# Mutating a minibinder against a Bacillales kinase

The target is a kinase from Bacillales, or possibly one domain of it: MSKVILIRGKAGTGKSTLSKALGKKLNVMILHKDDIYDTVAAFINNHGDRNKICFDLLHKILISSLNSRVDIIIDFGYNNLDDVEKVKTWVEQHDGEWKSIMCTCDDKVWAERLNQRKSNPLPNQLLTDVEDLKKHYSNVRTGILEEELVLDTSLDINHLVNQAVNYIIKK

The starting minibinder: MVDLSGFSEEEIKAVKAFIKYLKSTGLEDLLDEINRKTLLELAKDMGDTGGEYWNDDISIIYIKKKVANQ

Predicted structure:
């Protein structure tokens, strides 16, 4: 049975960094949503179409991985718990094993990381972006999936990878 | 209150859906900053999906960049 390993969490919580380290440790391919989005953005101006392509391609690649009986790491935000539950159910219905890791960090570290990621930030825009993101998450059903691993990405990366590996091989 | 005068029936439907999305995602305050042209552009971009593919952080960043650049 192949594993689908979701790395999720809010923007700026270190999902991509953890995904890359974990994929290297496990020798498992990683699909990054941002790679798809950025690739198609050069040709497609419509955000809705770009995002639809990202998720449609995800499902096609997941089918291929499940049919070939290979493991895959997916680095997708998936912060709405309803959406996470849907993709988990879909994977299990296609005979996949589901593992989910939620990347977190405290709000202070999160705000600092978001500021550093902007190419041309203004102080008011950065603060407004963080508050709008907080307001967004407060209005959706967020939280931790049952049997999900939660990792504080302010900790040492080697420690985080060891925890993730132990979680993934468990059961 | 958002002024919908001059929009077609299809445009009104799209704008109402987008406003509902903004309310459900905690972005309602942006309605005070969005001009009519940008509102219609974003509404048409989202279409009739009900925000299905718009729950991620990049969607929020995209909206805010559109408003900032209007």
């Amino acid at each position: 049975m192949s594993k689908v390993i979701l790395i999720r969490g809010k923007a700026g919580t270190g999902k991509s960094t953890l995904s890359k380290a974990l994929g290297k440790k496990l020798n498992v391919m990683i699909l990054h949503k941002d790679d798809i989005y950025d690739t198609v953005a050069a040709f497609i101006n419509n955000h809705g179409d770009r995002n639809k392509i990202c998720f449609d391609l995800l499902h096609k690649i997941l089918i291929s991985s499940l049919n070939s009986r290979v493991d895959i790491i997916i680095d997708f935000g998936y912060n709405n718990l309803d959406d996470v539950e849907k993709v988990k159910t879909w994977v299990e219905q296609h005979d996949g094993e589901w593992k989910s890791i939620m990347c977190t960090c405290d709000d202070k570290v999160w705000a600092e990381r978001l500021n550093q990621r902007k190419s041309n930030p203004l102080p008011n825009q950065l603060l407004t972006d963080v508050e709008d993101l907080k307001k967004h998450y407060s209005n959706v059903r967020t939280g931790i999936l049952e049997e999900e691993l939660v990792l504080d990405t302010s900790l040492d990366i080697n420690h985080l990878v060891n925890q993730a590996v132990n979680y993934i091989i468990k059961k | 209150m958002v002024d919908l005068s001059g929009f077609s029936e299809e445009e009104i439907k799209a704008v109402k859906a987008f406003i509902k999305y903004l309310k459900s995602t905690g972005l309602e305050d942006l309605l005070d900053e969005i001009n009519r042209k940008t509102l219609l552009e974003l509404a048409k971009d989202m279409g009739d999906t009900g925000g299905e593919y718009w729950n991620d952080d990049i969607s929020i960043i995209y909206i805010k960049k559109k408003v900032a650049n209007q």

All structures and binding effects here are predictions, and none of these binders has been made or tested.

## D to L at position 45, Y to N at position 62

Are these mutations predicted to let the binder engage the target more strongly?

Prediction: No, far less strongly, and the starting sequence remains the working design. Binder D45 hydrogen-bonds to target N46 and the backbone of H47 and G48, while binder Y62 rests against target H47. Leucine cannot make those side-chain bonds, but the candidate cannot be placed reliably, and either mutation could be responsible.

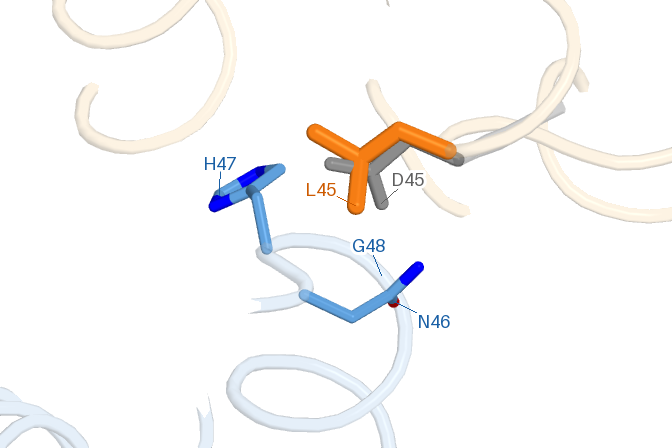
D to L at position 45, with the old side chain gray, the new one orange, and target N46, H47 and G48 blue. Dashes in these pictures mark polar contacts in a single prediction; only those that persist from model to model count as bonds in the text.

## I to S at position 58

Would this mutation make any difference to predicted binding?

Prediction: Yes, binding is stronger, and this becomes the working design. Binder I58 lies against target Y37 and H47, whereas serine hydrogen-bonds to target K33 and N51. A small hydroxyl probably suits these polar neighbours better. Among other gains, binder D48 hydrogen-bonds to target N46.

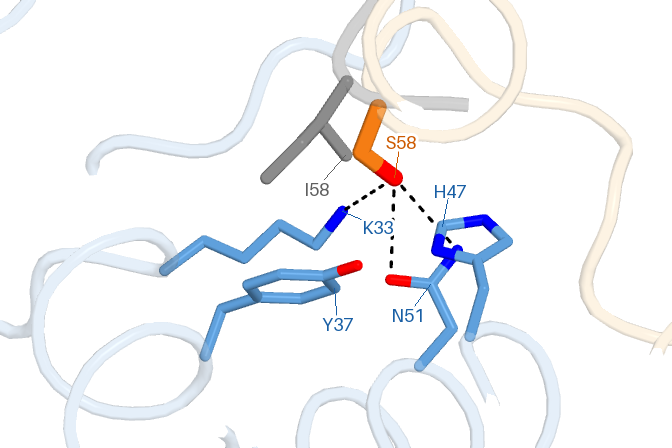
I to S at position 58, with target K33, Y37, H47 and N51.

## D to E at position 29, L to R at position 30

What is the verdict on this pair?

Prediction: Highly detrimental, so it is dropped. In helix 2, binder D29 forms a salt bridge with target K135, and binder L30 has no lasting target contact. The candidate's placement is too uncertain for contacts to explain the loss.

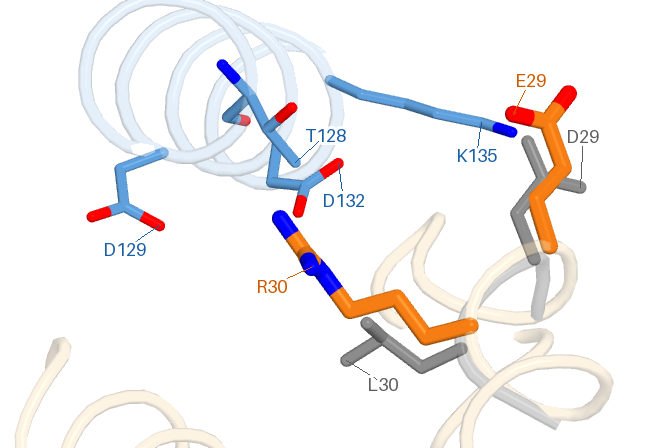
D to E at position 29 and L to R at position 30, with target T128, D129, D132 and K135.

## L to M at position 27, D to T at position 56

Will these mutations strengthen the modelled interaction?

Prediction: No, they weaken it and are discarded. Binder position 27 loses its faint contact with target D132 and H136. In the binder's loop, T56 keeps aspartate's hydrogen bond to target N51 and contact with F55, but loses the salt bridge to K33. The missing charge is a plausible cause, though it is not tested alone.

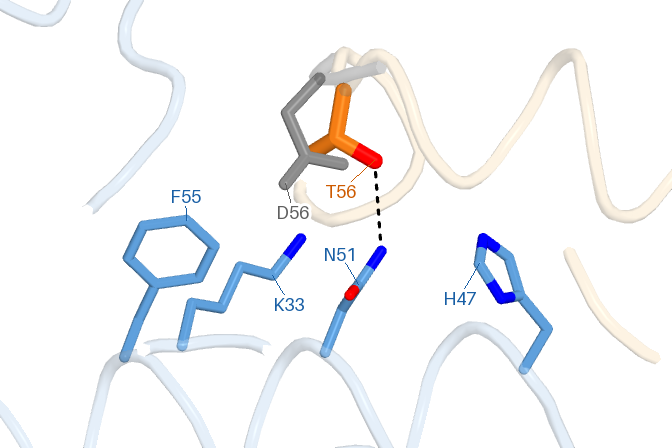
D to T at position 56, with target K33, H47, N51 and F55.

## G to S at position 26

Would this candidate be expected to bind differently from the working design?

Prediction: Yes, far more weakly, so glycine stays. Binder G26 sits in a loop, grazing target K135, H136 and N139, and the serine version has no dependable binding position. The loop may favor glycine's backbone freedom, but the contacts do not establish this.

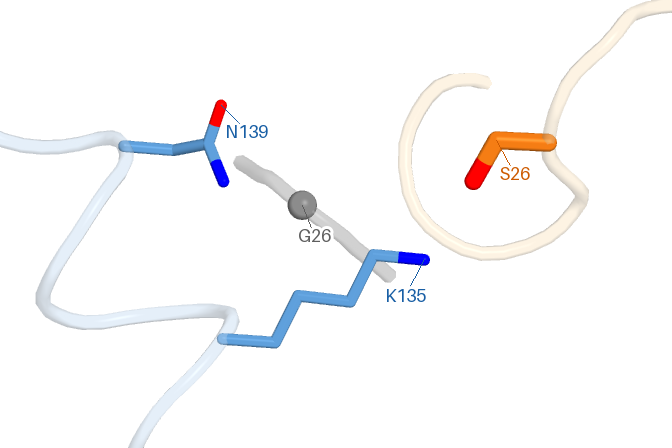
G to S at position 26, with target K135 and N139.

## D to E at position 56

How does this mutation fare?

Prediction: It is highly detrimental and is rejected. Glutamate still touches target F55 but loses the K33 salt bridge and the N51 hydrogen bond. Binder S58 also loses its bond to target N51. Since the charge is unchanged, the extra methylene probably misplaces the carboxylate.

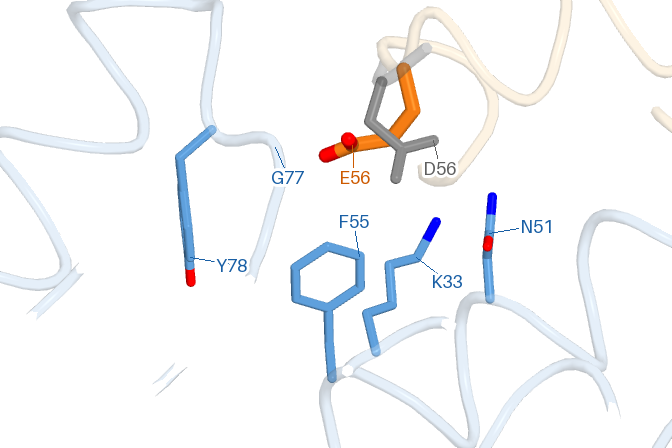
D to E at position 56, with target K33, N51, F55, G77 and Y78.

## Y to L at position 62

Will leucine tighten the binder's predicted hold?

Prediction: No, it loosens it greatly, and tyrosine stays. Binder Y62, in helix 4, leans on target H47, while the leucine candidate yields no trustworthy complex. A flat aromatic ring may fit against histidine better than a branched side chain does.

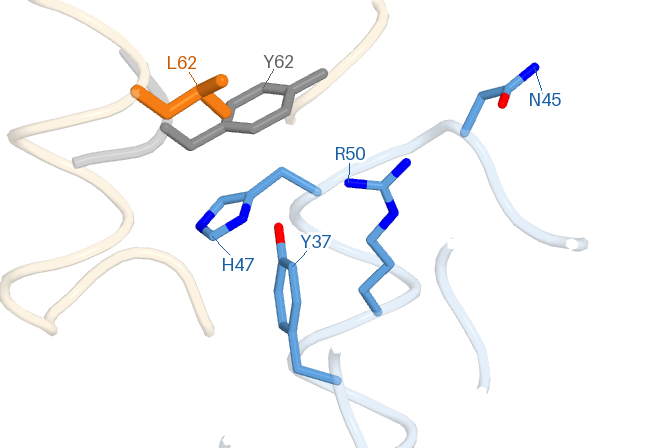
Y to L at position 62, with target Y37, N45, H47 and R50.

## D to H at position 29, M to Y at position 46

Would this pair alter computed binding?

Prediction: Yes, it strengthens it, and both mutations join the working design. Binder position 29 gives up its salt bridge to target K135 without finding a stable partner in this model. Position 46, in helix 3, has no consistent target contact before or after. Binder D48 also comes near the like-charged target D49, so the contacts do not explain the gain.

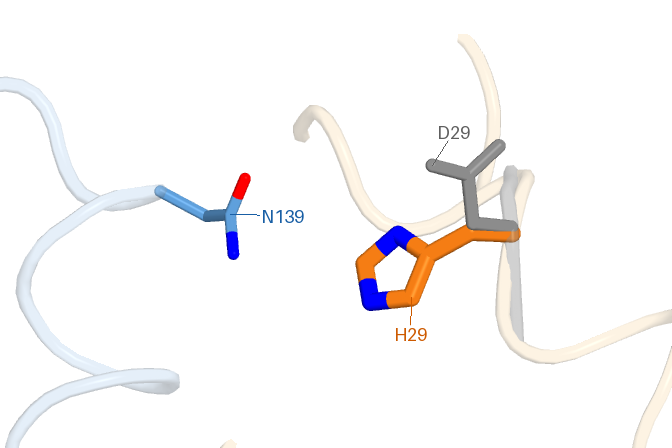
D to H at position 29, with target N139.

## W to N at position 54, D to V at position 56

What is the verdict on these loop mutations?

Prediction: Highly detrimental, and neither is kept. Binder W54 covers target H47 and G48, while binder D56 bonds with target K33 and N51. No reliable arrangement emerges for the candidate. Losing the broad ring, the carboxylate or both could account for this.

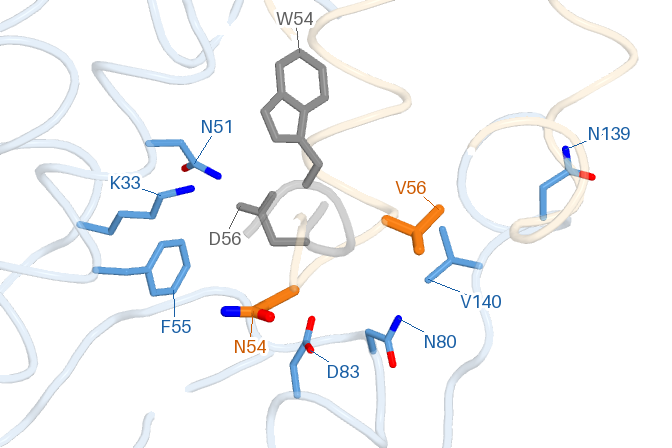
W to N at position 54 and D to V at position 56, with target K33, N51, F55, N80, D83, N139 and V140.

## G to Y at position 26, I to Y at position 60

Are two tyrosines expected to help the binder engage more strongly?

Prediction: No, it engages less strongly, and both are dropped. Binder Y26 makes fuller contact with target N139. In helix 4, position 60 trades target H136 for T128, D132 and L133, while binder W54 loses touch with target G48. The added bulk may shift the binder, offsetting the new contacts.

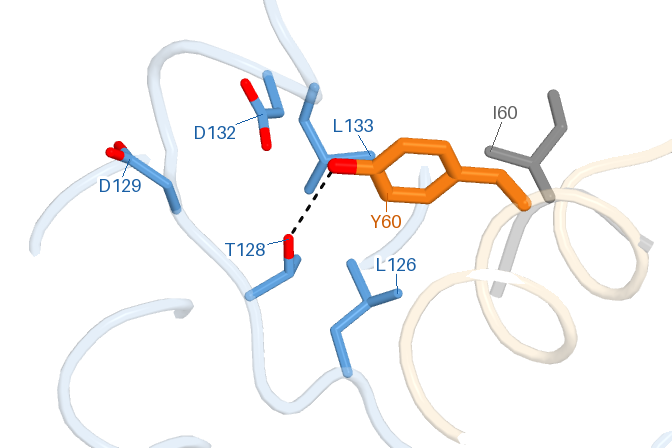
I to Y at position 60, with target L126, T128, D129, D132 and L133.

## Y to L at position 53

Would this mutation change predicted affinity?

Prediction: Yes, it lowers it, so tyrosine remains. The binder's backbone hydrogen bond to target N51 survives, as does contact with K52, but leucine lies against N51 and no longer reaches F55. Losing that aromatic pairing is a likely cost. Binder W54 also parts from target G48.

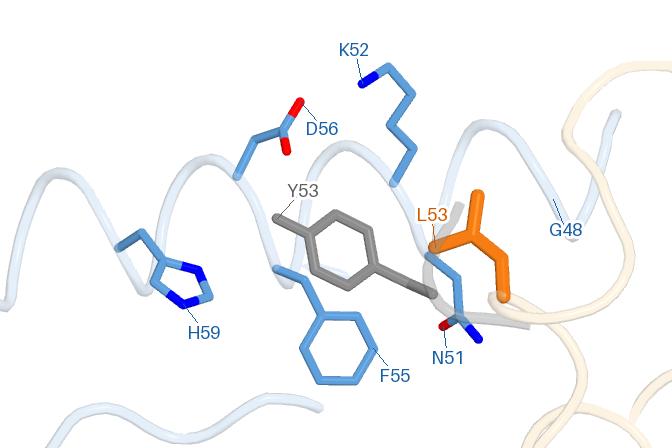
Y to L at position 53, with target G48, N51, K52, F55, D56 and H59.

## S to M at position 59

How does methionine fare here?

Prediction: It is highly detrimental and is not kept. Binder S59 both touches and hydrogen-bonds to target H47. Methionine keeps the contact and extends to target H136, but the bond disappears, along with binder W54's contact with target G48. This spot appears to favor a small polar side chain.

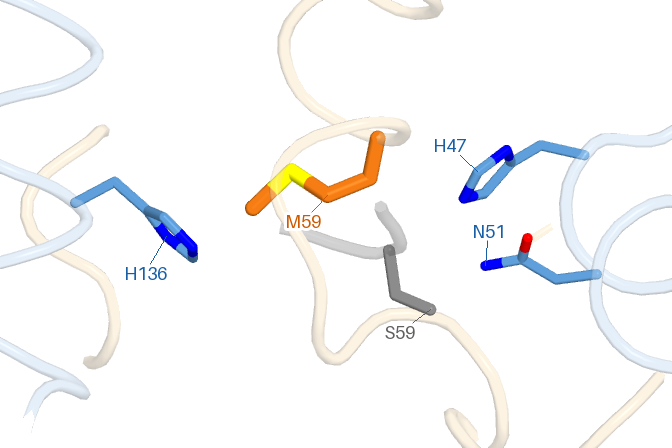
S to M at position 59, with target H47, N51 and H136.

## K to E at position 13, I to F at position 61

Will these mutations give stronger modelled binding?

Prediction: Yes, and both enter the working design. Binder I61 only brushes target A11, whereas phenylalanine settles against A11 and L133. Binder T25 gains contact with target V140, and binder N55 hydrogen-bonds to target D83. Position 13, in helix 1, has no persistent target contact either way. Better hydrophobic packing is a reasonable explanation, but neither mutation is isolated.

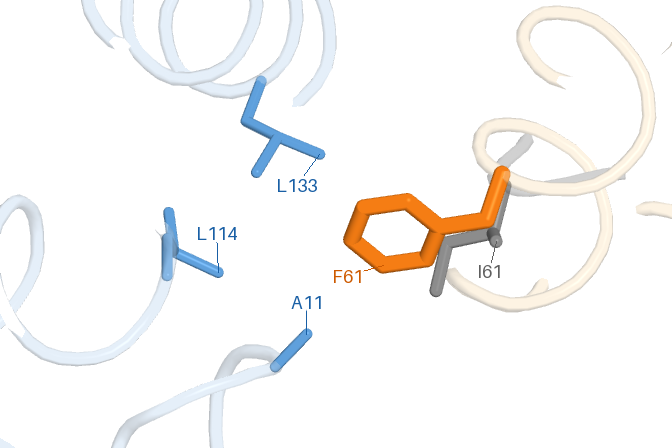
I to F at position 61, with target A11, L114 and L133.

## L to F at position 27, D to I at position 45

Would this candidate's predicted binding differ from the working design's?

Prediction: Yes, it is far weaker, and the pair is discarded. Binder F27 meets target D132 and H136 more fully than leucine does. Binder I45 still contacts target N46 but loses aspartate's hydrogen bonds to the backbone of H47 and G48. Both candidates with a hydrophobic residue at 45 fare much worse, suggesting those bonds matter, although each carries a second mutation.

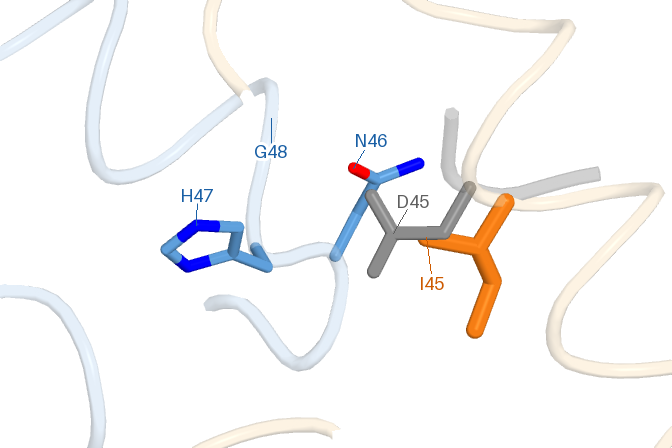
D to I at position 45, with target N46, H47 and G48.

## D to S at position 57, I to T at position 60

What is the verdict on these helix 4 mutations?

Prediction: Highly detrimental, so the working design stands. Binder D57 hydrogen-bonds to target N79, Y137 and the A11 backbone, while serine retains only Y137. Binder T60 keeps isoleucine's contact with target L133 but loses H136, as does the backbone of binder T25. The smaller side chains probably cannot span the same partners.

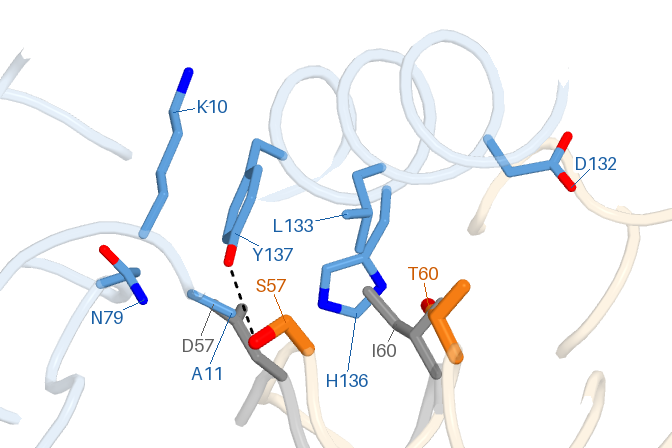
D to S at position 57 and I to T at position 60, with target K10, A11, N79, D132, L133, H136 and Y137.

## The resulting design

The best design overall is predicted to bind far better than the start. It carries K to E at position 13, D to H at position 29, M to Y at position 46, I to S at position 58 and I to F at position 61. In this complex, binder H29 hydrogen-bonds to target D132 and touches K135.

Its sequence: MVDLSGFSEEEIEAVKAFIKYLKSTGLEHLLDEINRKTLLELAKDYGDTGGEYWNDDSSIFYIKKKVANQ

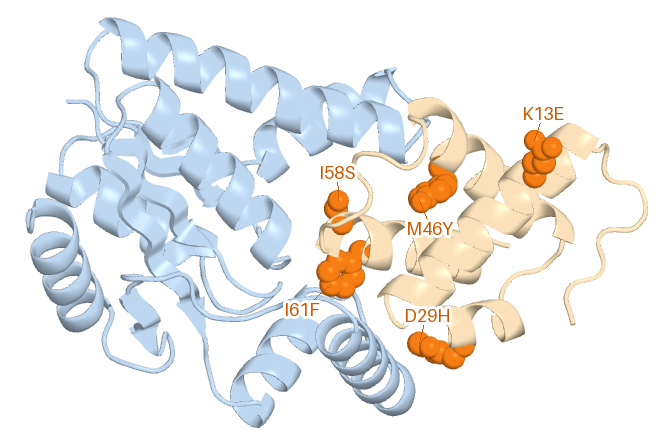
The whole final complex, with the target pale blue, the binder pale orange and side chains that differ from the start as orange spheres.

## What this target wants from a binder

The predictions favor short polar side chains in precise places: binder D45 against the backbone of target H47 and G48, binder D56 and S58 at target K33 and N51, binder D57 at target A11, N79 and Y137, and binder S59 at target H47.

Around these, they favor aromatic and hydrophobic packing: binder Y53 on target F55, binder W54 and Y62 on target H47, binder I60 on target L133 and H136, and binder F61 on target A11 and L133. The evidence is clearest at binder positions 26, 53, 56, 58, 59 and 62, each mutated alone.

The predictions argue against replacing binder G26, lengthening D56, swapping Y53 or Y62 for leucine, or trading the short hydrogen-bonding side chains for hydrophobic ones, even where that adds contacts.